# Side-chain swaps in an antibody Fv designed against an ArsR-type protein

The target was a protein containing an ArsR-type helix-turn-helix domain. The site addressed by the antibody Fv spanned helices, strands and loops, mixing charged side chains, mostly acidic, with leucines and other nonpolar residues.

Target sequence: MDAQQRNQLAALFHALADPTRLQILEHLKIGEHKVKDLTEHLGLAQSTVSAHLACLRDSELVSVRTQGRASMYSLNDSPQLEQVLSKAGELSRPGITAHHWNEQHPHAEAEK

Starting Fv: VH: QVQLQQSGPRLVRPSQTLSLTCAISGDSITNYKAIWSWIRQSPSRGLEWLGRTFGPNWVSNDYAVSVKSRITVNPDTSRNQFTLQLNSVTPEDTALYYCARTERASPRRKNRKFYWGQGTLVTVSS VL: QSALTQPASVSGSPGQSITISCTGTSSDIGDYDYVSWYQQHPDKAPKVLLYEVSKRPSGVSSRFSGSKSGNTASLTISGLQAEDQADYHCSSSPSGFELVFGGGTKLTVL

Predicted starting complex, target first:
Amino acid sequence: MDAQQRNQLAALFHALADPTRLQILEHLKIGEHKVKDLTEHLGLAQSTVSAHLACLRDSELVSVRTQGRASMYSLNDSPQLEQVLSKAGELSRPGITAHHWNEQHPHAEAEK
Amino acid sequence: QVQLQQSGPRLVRPSQTLSLTCAISGDSITNYKAIWSWIRQSPSRGLEWLGRTFGPNWVSNDYAVSVKSRITVNPDTSRNQFTLQLNSVTPEDTALYYCARTERASPRRKNRKFYWGQGTLVTVSS
Amino acid sequence: QSALTQPASVSGSPGQSITISCTGTSSDIGDYDYVSWYQQHPDKAPKVLLYEVSKRPSGVSSRFSGSKSGNTASLTISGLQAEDQADYHCSSSPSGFELVFGGGTKLTVL
């Protein structure tokens, strides 16, 4: 793996390494969404959801199209992404926590 | 080509668990493009979506709010099927139950097909 | 209570055209093209007639057509035949959250 390949792979994992972005991907697995519908389902500000969508789009995990004045996001078909997320789920286990995710719950990591 | 064959008991007593099975042929429960659903039909409520699974998948199942506390849908890759469990049933759960296969909505899909099982009438009564 | 509104019944004579409406919200129907229509004969499972508003699966007669205007989708049956007497349901899975159904329409062929 050369440096360019390493940087590209790291960017992909960075795009996936966020609970909110994973939740967005779950919604888009069901079907395409307007940004407004995602913000309502997630209970987040539209600027926050749009920033996450931009990150996912830059990594080519989602696509956008315009319908009227709405931006419609959809999950790109990728057997590879399905396998990556499925295997990552198998690799993960109860008790795994991320350091930055625990800022609101400083004692969660103490359990491990 | 896809066929959905349902099985399960037709009589369940109140407070017990209703369990139904949907066997799949012509497709796989692991097909990432497919959505596997349970739907029921009664004269008073018409068609009512109960829940869905994407199979053994990174995406969690979704359930209708009205049954969310009592329902489980379980994919089974070894038998190529998925099951419905509805706990603590009452006579209001008496209905014709269907399993169904759909596909997610996507602008790039050209031939979305919907398949329904044959239906199982389940009566909840003592 | 149905999330989508359909007329309870419609009737027509052989050879006529009839239309069944399915009305929802912009989030259910207006902004998305994921309306499906099903035909259900007595004691049988529903059968898909149309998907994505107007697309017909193979084997479905071209007498069945669909359209959408605003928040209302429509199923049109032309050249009405006796075997068209059935219940007709619409559904939508707009934002992919729940599959919602209309209340159903009983079509009587006179």
């Amino acid at each position: 793996m050369d440096a360019q390949q390493r940087n590209q792979l790291a960017a992909l994992f960075h795009a996936l390494a966020d609970p909110t972005r994973l939740q967005i991907l779950e919604h888009l697995k069901i079907g395409e969404h307007k940004v407004k519908d995602l913000t309502e389902h997630l209970g987040l500000a539209q600027s926050t959801v749009s920033a996450h969508l931009a990150c996912l789009r830059d990594s080519e995990l989602v696509s956008v199209r315009t319908q009227g004045r709405a931006s419609m996001y959809s999950l790109n078909d990728s057997p590879q992404l399905e396998q990556v997320l499925s295997k990552a789920g198998e690799l993960s286990r109860p008790g795994i926590t991320a350091h930055h995710w625990n800022e609101q719950h400083p004692h969660a990591e103490a359990e491990k | 080509q896809v066929q959905l064959q349902q099985s399960g008991p037709r009589l369940v007593r109140p407070s017990q668990t209703l369990s139904l099975t949907c066997a799949i042929s012509g497709d796989s429960i692991t097909n990432y493009k497919a959505i596997w659903s349970w739907i029921r039909q009664s004269p008073s409520r018409g068609l009512e979506w109960l829940g869905r699974t994407f199979g053994p998948n990174w995406v969690s199942n979704d359930y209708a709010v009205s049954v969310k506390s009592r329902i489980t849908v379980n994919p089974d890759t070894s038998r190529n099927q998925f099951t419905l469990q509805l706990n603590s049933v009452t006579p209001e759960d008496t209905a014709l139950y269907y399993c169904a296969r759909t596909e997610r909505a996507s602008p790039r899909r050209k031939n979305r097909k919907f398949y329904w099982g044959q239906g199982t009438l389940v009566t909840v009564s003592s | 209570q149905s999330a989508l509104t359909q007329p309870a019944s419609v009737s027509g004579s052989p050879g006529q055209s009839i239309t069944i409406s399915c009305t929802g919200t912009s989030s259910d129907i207006g902004d998305y093209d994921y309306v499906s229509w099903y035909q259900q004969h007595p004691d049988k499972a529903p059968k898909v007639l149309l998907y994505e508003v107007s697309k017909r699966p193979s084997g479905v007669s071209s007498r069945f057509s669909g359209s959408k205007s605003g928040n209302t989708a429509s199923l049109t049956i032309s050249g009405l035949q006796a075997e068209d007497q059935a219940d007709y349901h619409c559904s939508s899975s707009p934002s992919g959250f729940e599959l919602v159904f209309g209340g159903g329409t009983k079509l009587t062929v006179l």

All structures and changes in binding came from computation, and none was measured. Binder residues carry HC (heavy chain) or LC (light chain), unprefixed residues belong to the target, and numbering is sequential along each chain. Each step modified, and was compared with, the current lead, initially the starting Fv.

## 1. HC W58M

With HC W58M, the binder was predicted to bind much less tightly. The CDR-H2 tryptophan had rested against L25, E26, K29 and L85 and hydrogen-bonded to E82. Methionine kept only L85, and neighboring hydrogen bonds to K29 and E82 disappeared. A narrow, flexible chain probably could not replace the broad indole and its NH donor.

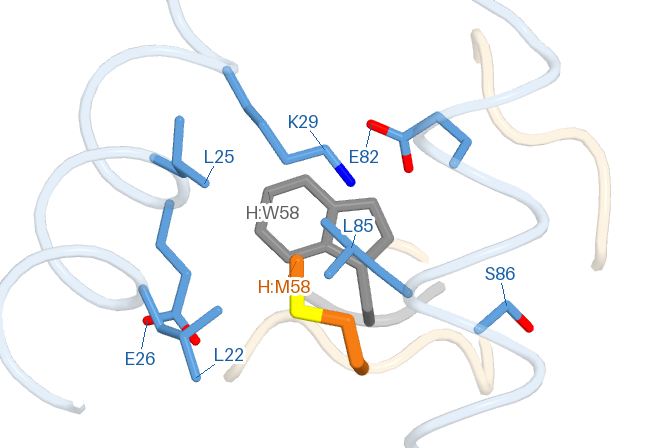
HC W58M is shown with the old side chain gray, the new one orange, and target residues including L25, E82 and L85 blue. The close-ups each come from a single predicted structure, whose polar contacts are dashed; the description keeps to bonds found in a majority of the models.

## 2. HC N57V + LC D31E

HC N57V + LC D31E was flagged as a possible loss of predicted affinity. In CDR-H2, valine could not reproduce the asparagine's hydrogen bond to E82. In CDR-L1, the longer glutamate preserved the salt bridge to K34 but brought its charge near D37. Either change could have been responsible.

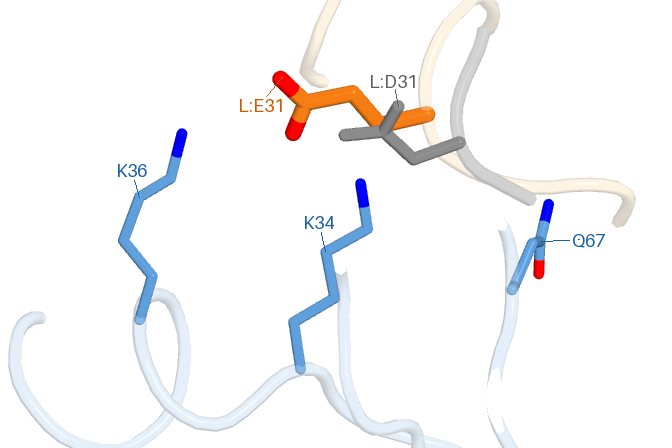
LC D31E is shown with K34, K36 and Q67.

## 3. HC R52V + HC F54I

There was reason to expect that HC R52V + HC F54I made binding much weaker. Both original CDR-H2 residues had contacted I30, and the phenylalanine also met K29. The smaller replacements may have left this patch uncovered, but the variant could not be placed reliably on the target.

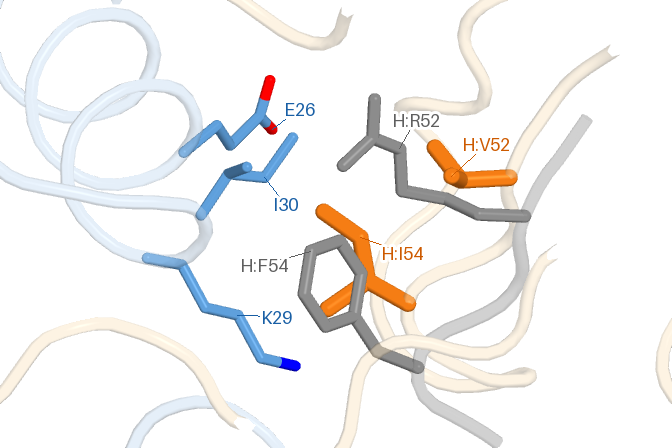
HC R52V + HC F54I is shown with E26, K29 and I30.

## 4. HC Y32R + HC F54Y

According to the prediction, HC Y32R + HC F54Y bound less well than the current lead. The CDR-H1 arginine stayed against P79 and E82 but lost the backbone hydrogen bond to K29, while HC Y54 retained I30 and also left K29. This looser hold on K29, with hydrogen bonds lost elsewhere, may have outweighed a new salt bridge between HC R104 and E82.

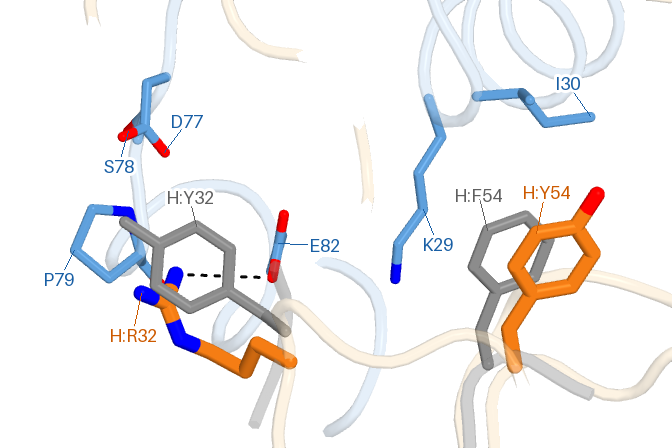
HC Y32R + HC F54Y is shown with K29, I30, P79 and E82.

## 5. HC W58F

Computed scoring of HC W58F suggested poorer binding. Phenylalanine retained E26 and L85 but gave up L25, K29 and the hydrogen bond to E82. The penalty was milder than with methionine, suggesting that a smaller aromatic ring supplied part of the indole's packing.

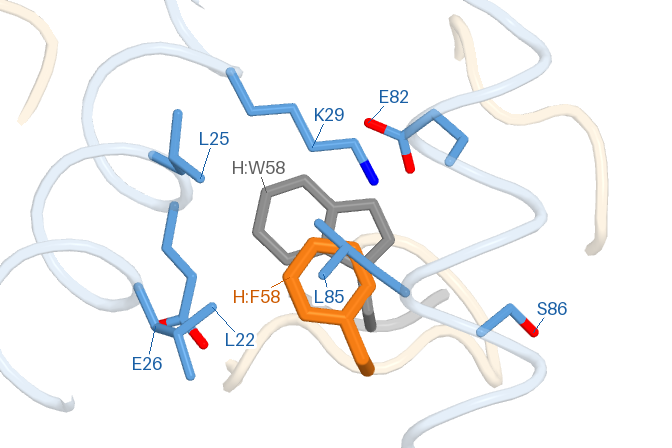
HC W58F is shown with L25, E26, K29, E82 and L85.

## 6. HC S60H

The predicted effect of HC S60H on binding was favorable, and the variant became the current lead. The CDR-H2 serine had grazed E26, and histidine merely brushed Q23 and H27. However, the Fv shifted: HC T30 reached E90, and HC Y32 exchanged P79 for E26 and a hydrogen bond to the L25 backbone, while HC N57 released E82 and HC W58 left L25. The benefit probably reflected this repositioning more than the histidine's own contacts.

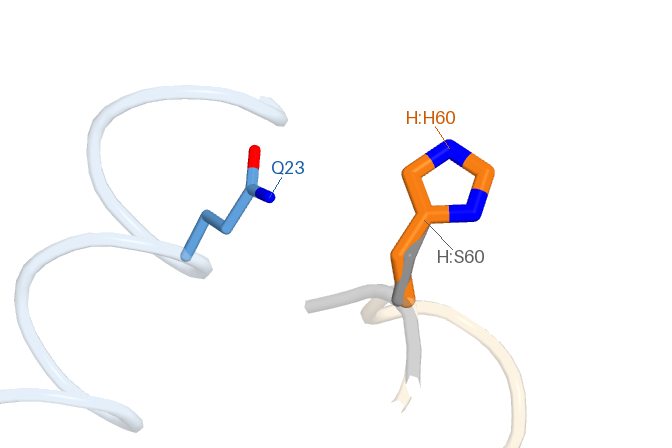
HC S60H is shown near Q23, with the old binder superimposed on the new pose.

## 7. HC K33R

With HC K33R, the modelled binder appeared to bind much less tightly. The CDR-H1 lysine had lain against E82, and arginine added a salt bridge there. Meanwhile, HC Y32 lost its contacts with E26 and the L25 backbone, and HC W58 left A88. The new charge pair apparently did not repay the disturbance to these aromatic residues.

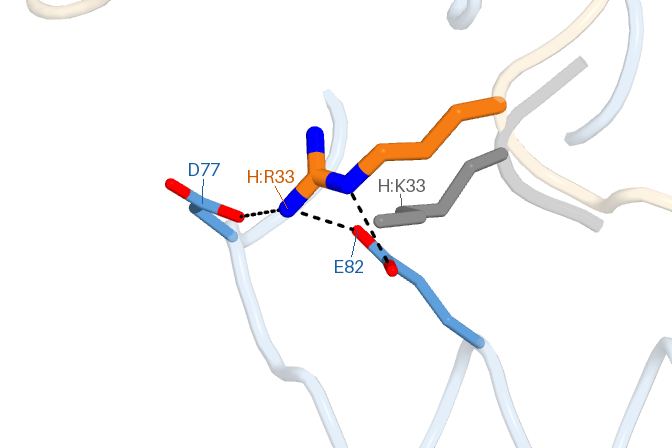
HC K33R is shown with D77 and E82.

## 8. HC R104Q + LC S95Y

HC R104Q + LC S95Y was flagged for a possible drop in computed affinity. The CDR-H3 arginine had formed salt bridges with D77 and E82, hydrogen-bonded to the N76 backbone and contacted K29 and L75. Glutamine kept only K29. In CDR-L3, tyrosine met D77's fellow aspartate D37, as serine had. The lost arginine contacts were a plausible cause, although neither swap was isolated.

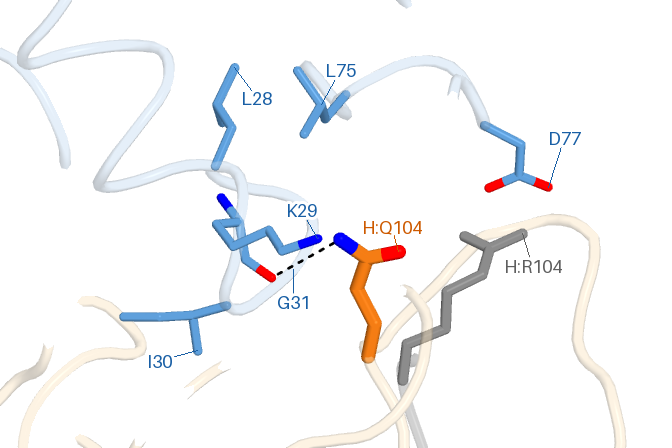
HC R104Q is shown with K29, L75 and D77, with the old binder superimposed on the new pose.

## 9. HC P56L + LC S95Y

There was reason to expect that HC P56L + LC S95Y strengthened binding, and both swaps were carried forward. The CDR-H2 proline had made no lasting contact, leucine only skimmed K29 and E82, and LC Y95 kept the D37 contact. The Fv shifted again, returning HC Y32 from L25 and E26 to P79 and letting HC N57 hydrogen-bond to the S86 backbone. Removing proline may have freed the loop, but the gain belonged to the pair.

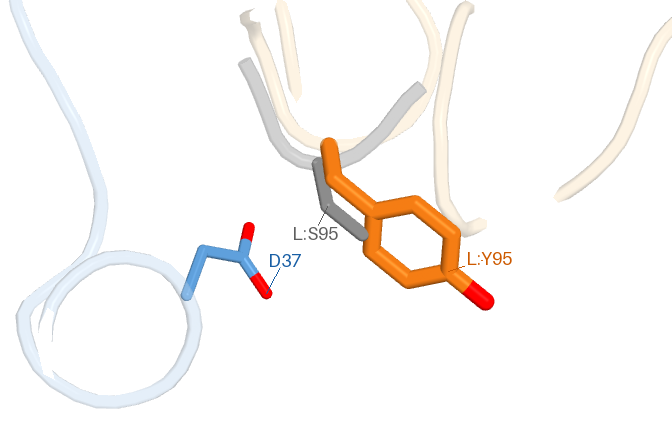
LC S95Y is shown beside D37.

## 10. HC R104Y + LC D33Y

According to the prediction, HC R104Y + LC D33Y bound worse than the current lead. HC Y104 exchanged the arginine's K29 contacts for packing against I30 and a hydrogen bond to D77. LC position 33, in CDR-L1, only grazed Q67 in either form. Its neighbor LC Y32, however, lost packing against H33 and D37 and its hydrogen bond to the K34 backbone, which may explain the decline.

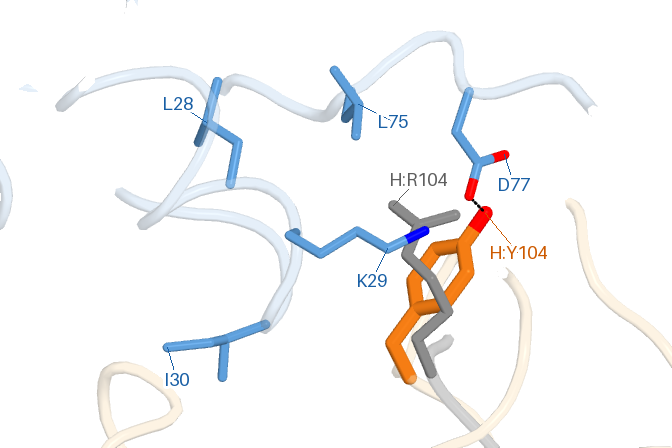
HC R104Y is shown with K29, I30 and D77.

## 11. HC K33R + HC R104Q

Scoring HC K33R + HC R104Q suggested essentially unchanged predicted binding, and the pair was not kept. HC R33 formed a salt bridge with D77, whereas lysine had lacked a stable partner in this lead. HC Q104 preserved the hydrogen bond to the K29 backbone and replaced a like-charge approach to K29 with another hydrogen bond. Both swaps had featured in earlier losses, so their effects probably depended on the pose or on each other.

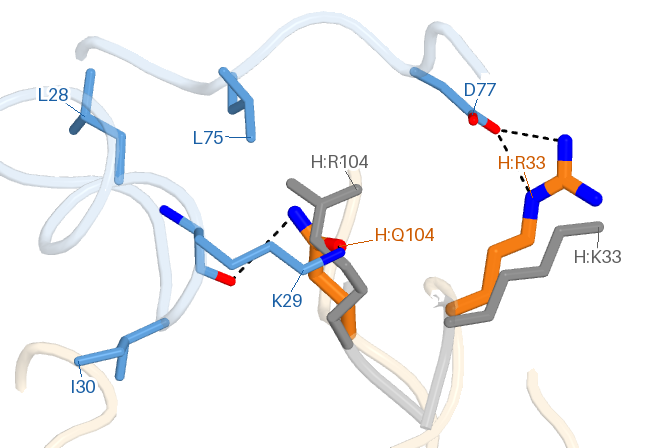
HC K33R + HC R104Q is shown with K29, L75 and D77.

## 12. LC Y95K + LC G96P

The computed effect of LC Y95K + LC G96P on binding was favorable, and this variant became the current lead. Lysine kept the D37 contact and added a salt bridge to E40 and a hydrogen bond from its backbone to H41. Proline packed against H33, replacing the glycine's backbone hydrogen bond. A positive charge plausibly suited this acidic helix, and proline may have stiffened CDR-L3, but their contributions were not separated.

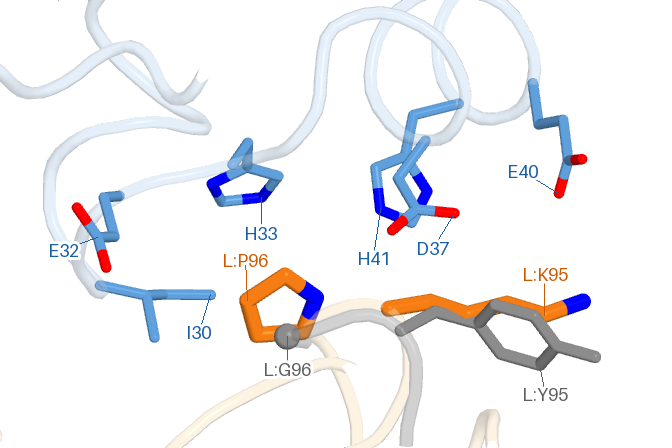
LC Y95K + LC G96P is shown with H33, D37, E40 and H41.

## 13. LC Y32T

With LC Y32T, the binder was expected to bind far less tightly. This CDR-L1 tyrosine had covered H33, K34, D37 and M72 while hydrogen-bonding to D37 and the K34 backbone. Threonine made no persistent contact, presumably because it was too short to reach these partners despite also carrying a hydroxyl.

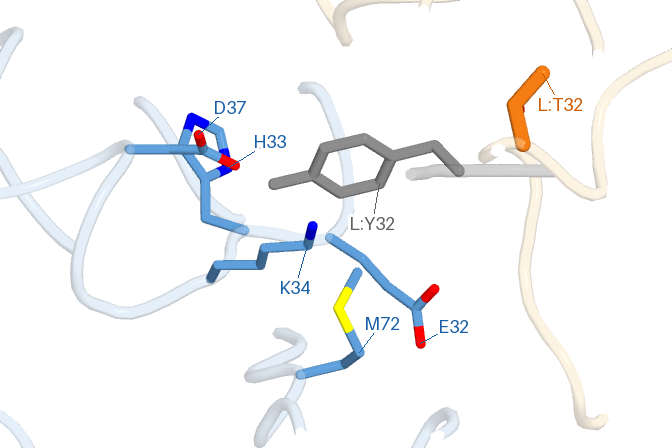
LC Y32T is shown with H33, K34, D37 and M72.

## 14. HC P107R

HC P107R was flagged as possibly neutral for predicted affinity and was not retained. The CDR-H3 proline had scarcely reached S74. Arginine formed a salt bridge with E32 but also lay against the positively charged R65, so attraction and repulsion may have cancelled.

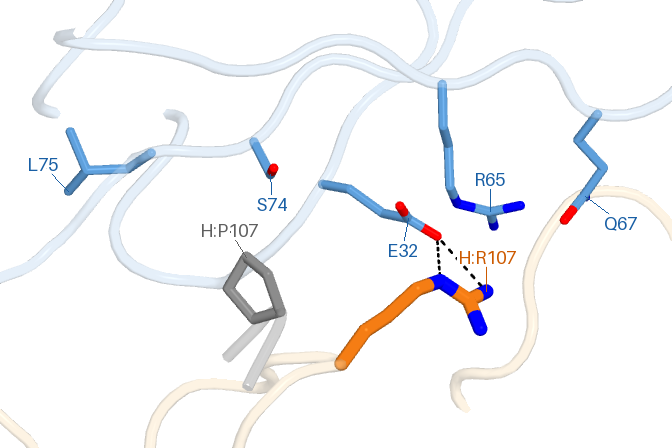
HC P107R is shown with E32, R65 and S74.

## 15. HC Y32F + LC Y32K

There was reason to expect that HC Y32F + LC Y32K made binding far weaker. HC F32 retained K29, P79 and E82 but lost D77 and S78, while LC K32 kept none of the tyrosine's contacts. The parallel with LC Y32T implicated the light-chain swap, without excluding a cost from the other.

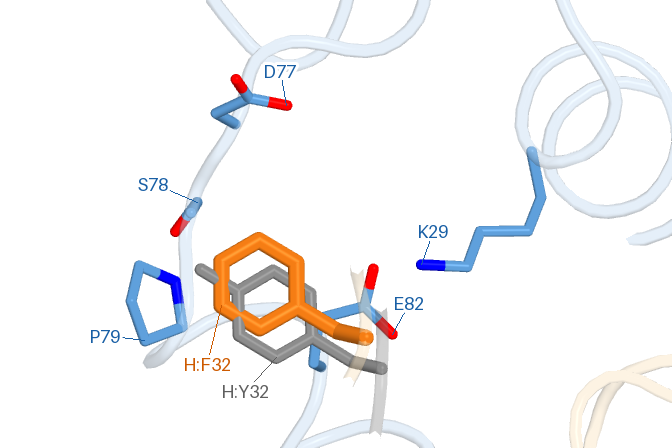
HC Y32F is shown with K29, D77, S78, P79 and E82.

## The resulting design and the target's preferences

The best design emerged from step 12. Relative to the starting Fv, it carried HC P56L + HC S60H + LC S95K + LC G96P and was predicted to bind far better, with a confidently modelled interface.

Final Fv: VH: QVQLQQSGPRLVRPSQTLSLTCAISGDSITNYKAIWSWIRQSPSRGLEWLGRTFGLNWVHNDYAVSVKSRITVNPDTSRNQFTLQLNSVTPEDTALYYCARTERASPRRKNRKFYWGQGTLVTVSS VL: QSALTQPASVSGSPGQSITISCTGTSSDIGDYDYVSWYQQHPDKAPKVLLYEVSKRPSGVSSRFSGSKSGNTASLTISGLQAEDQADYHCSSSPKPFELVFGGGTKLTVL

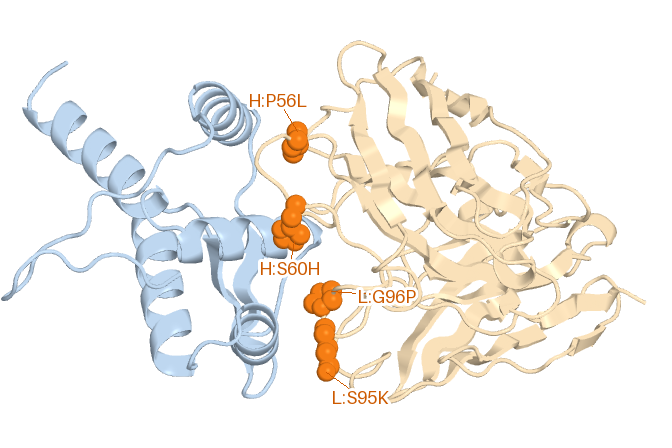
The final complex is shown with the target pale blue, the binder pale orange and side chains differing from the start as orange spheres.

The predictions favored two large aromatic anchors capable of hydrogen bonding: HC W58 against L25, E26, K29, E82 and L85, and LC Y32 across H33, K34, D37 and M72. Paired swaps gave less direct support for keeping HC Y32, HC R52, HC F54 and HC R104 around K29, I30 and D77, along with polar HC N57 at S86 and the short acid LC D31 at K34.

Around this core, the predictions preferred HC H60, which ultimately hydrogen-bonded to E26, and, as parts of pairs, HC L56 against E82, positively charged LC K95 near E40, and LC P96 against H33. They did not reward a new salt bridge that displaced aromatic contacts or came beside a like charge, and they consistently disfavored shrinking either aromatic anchor.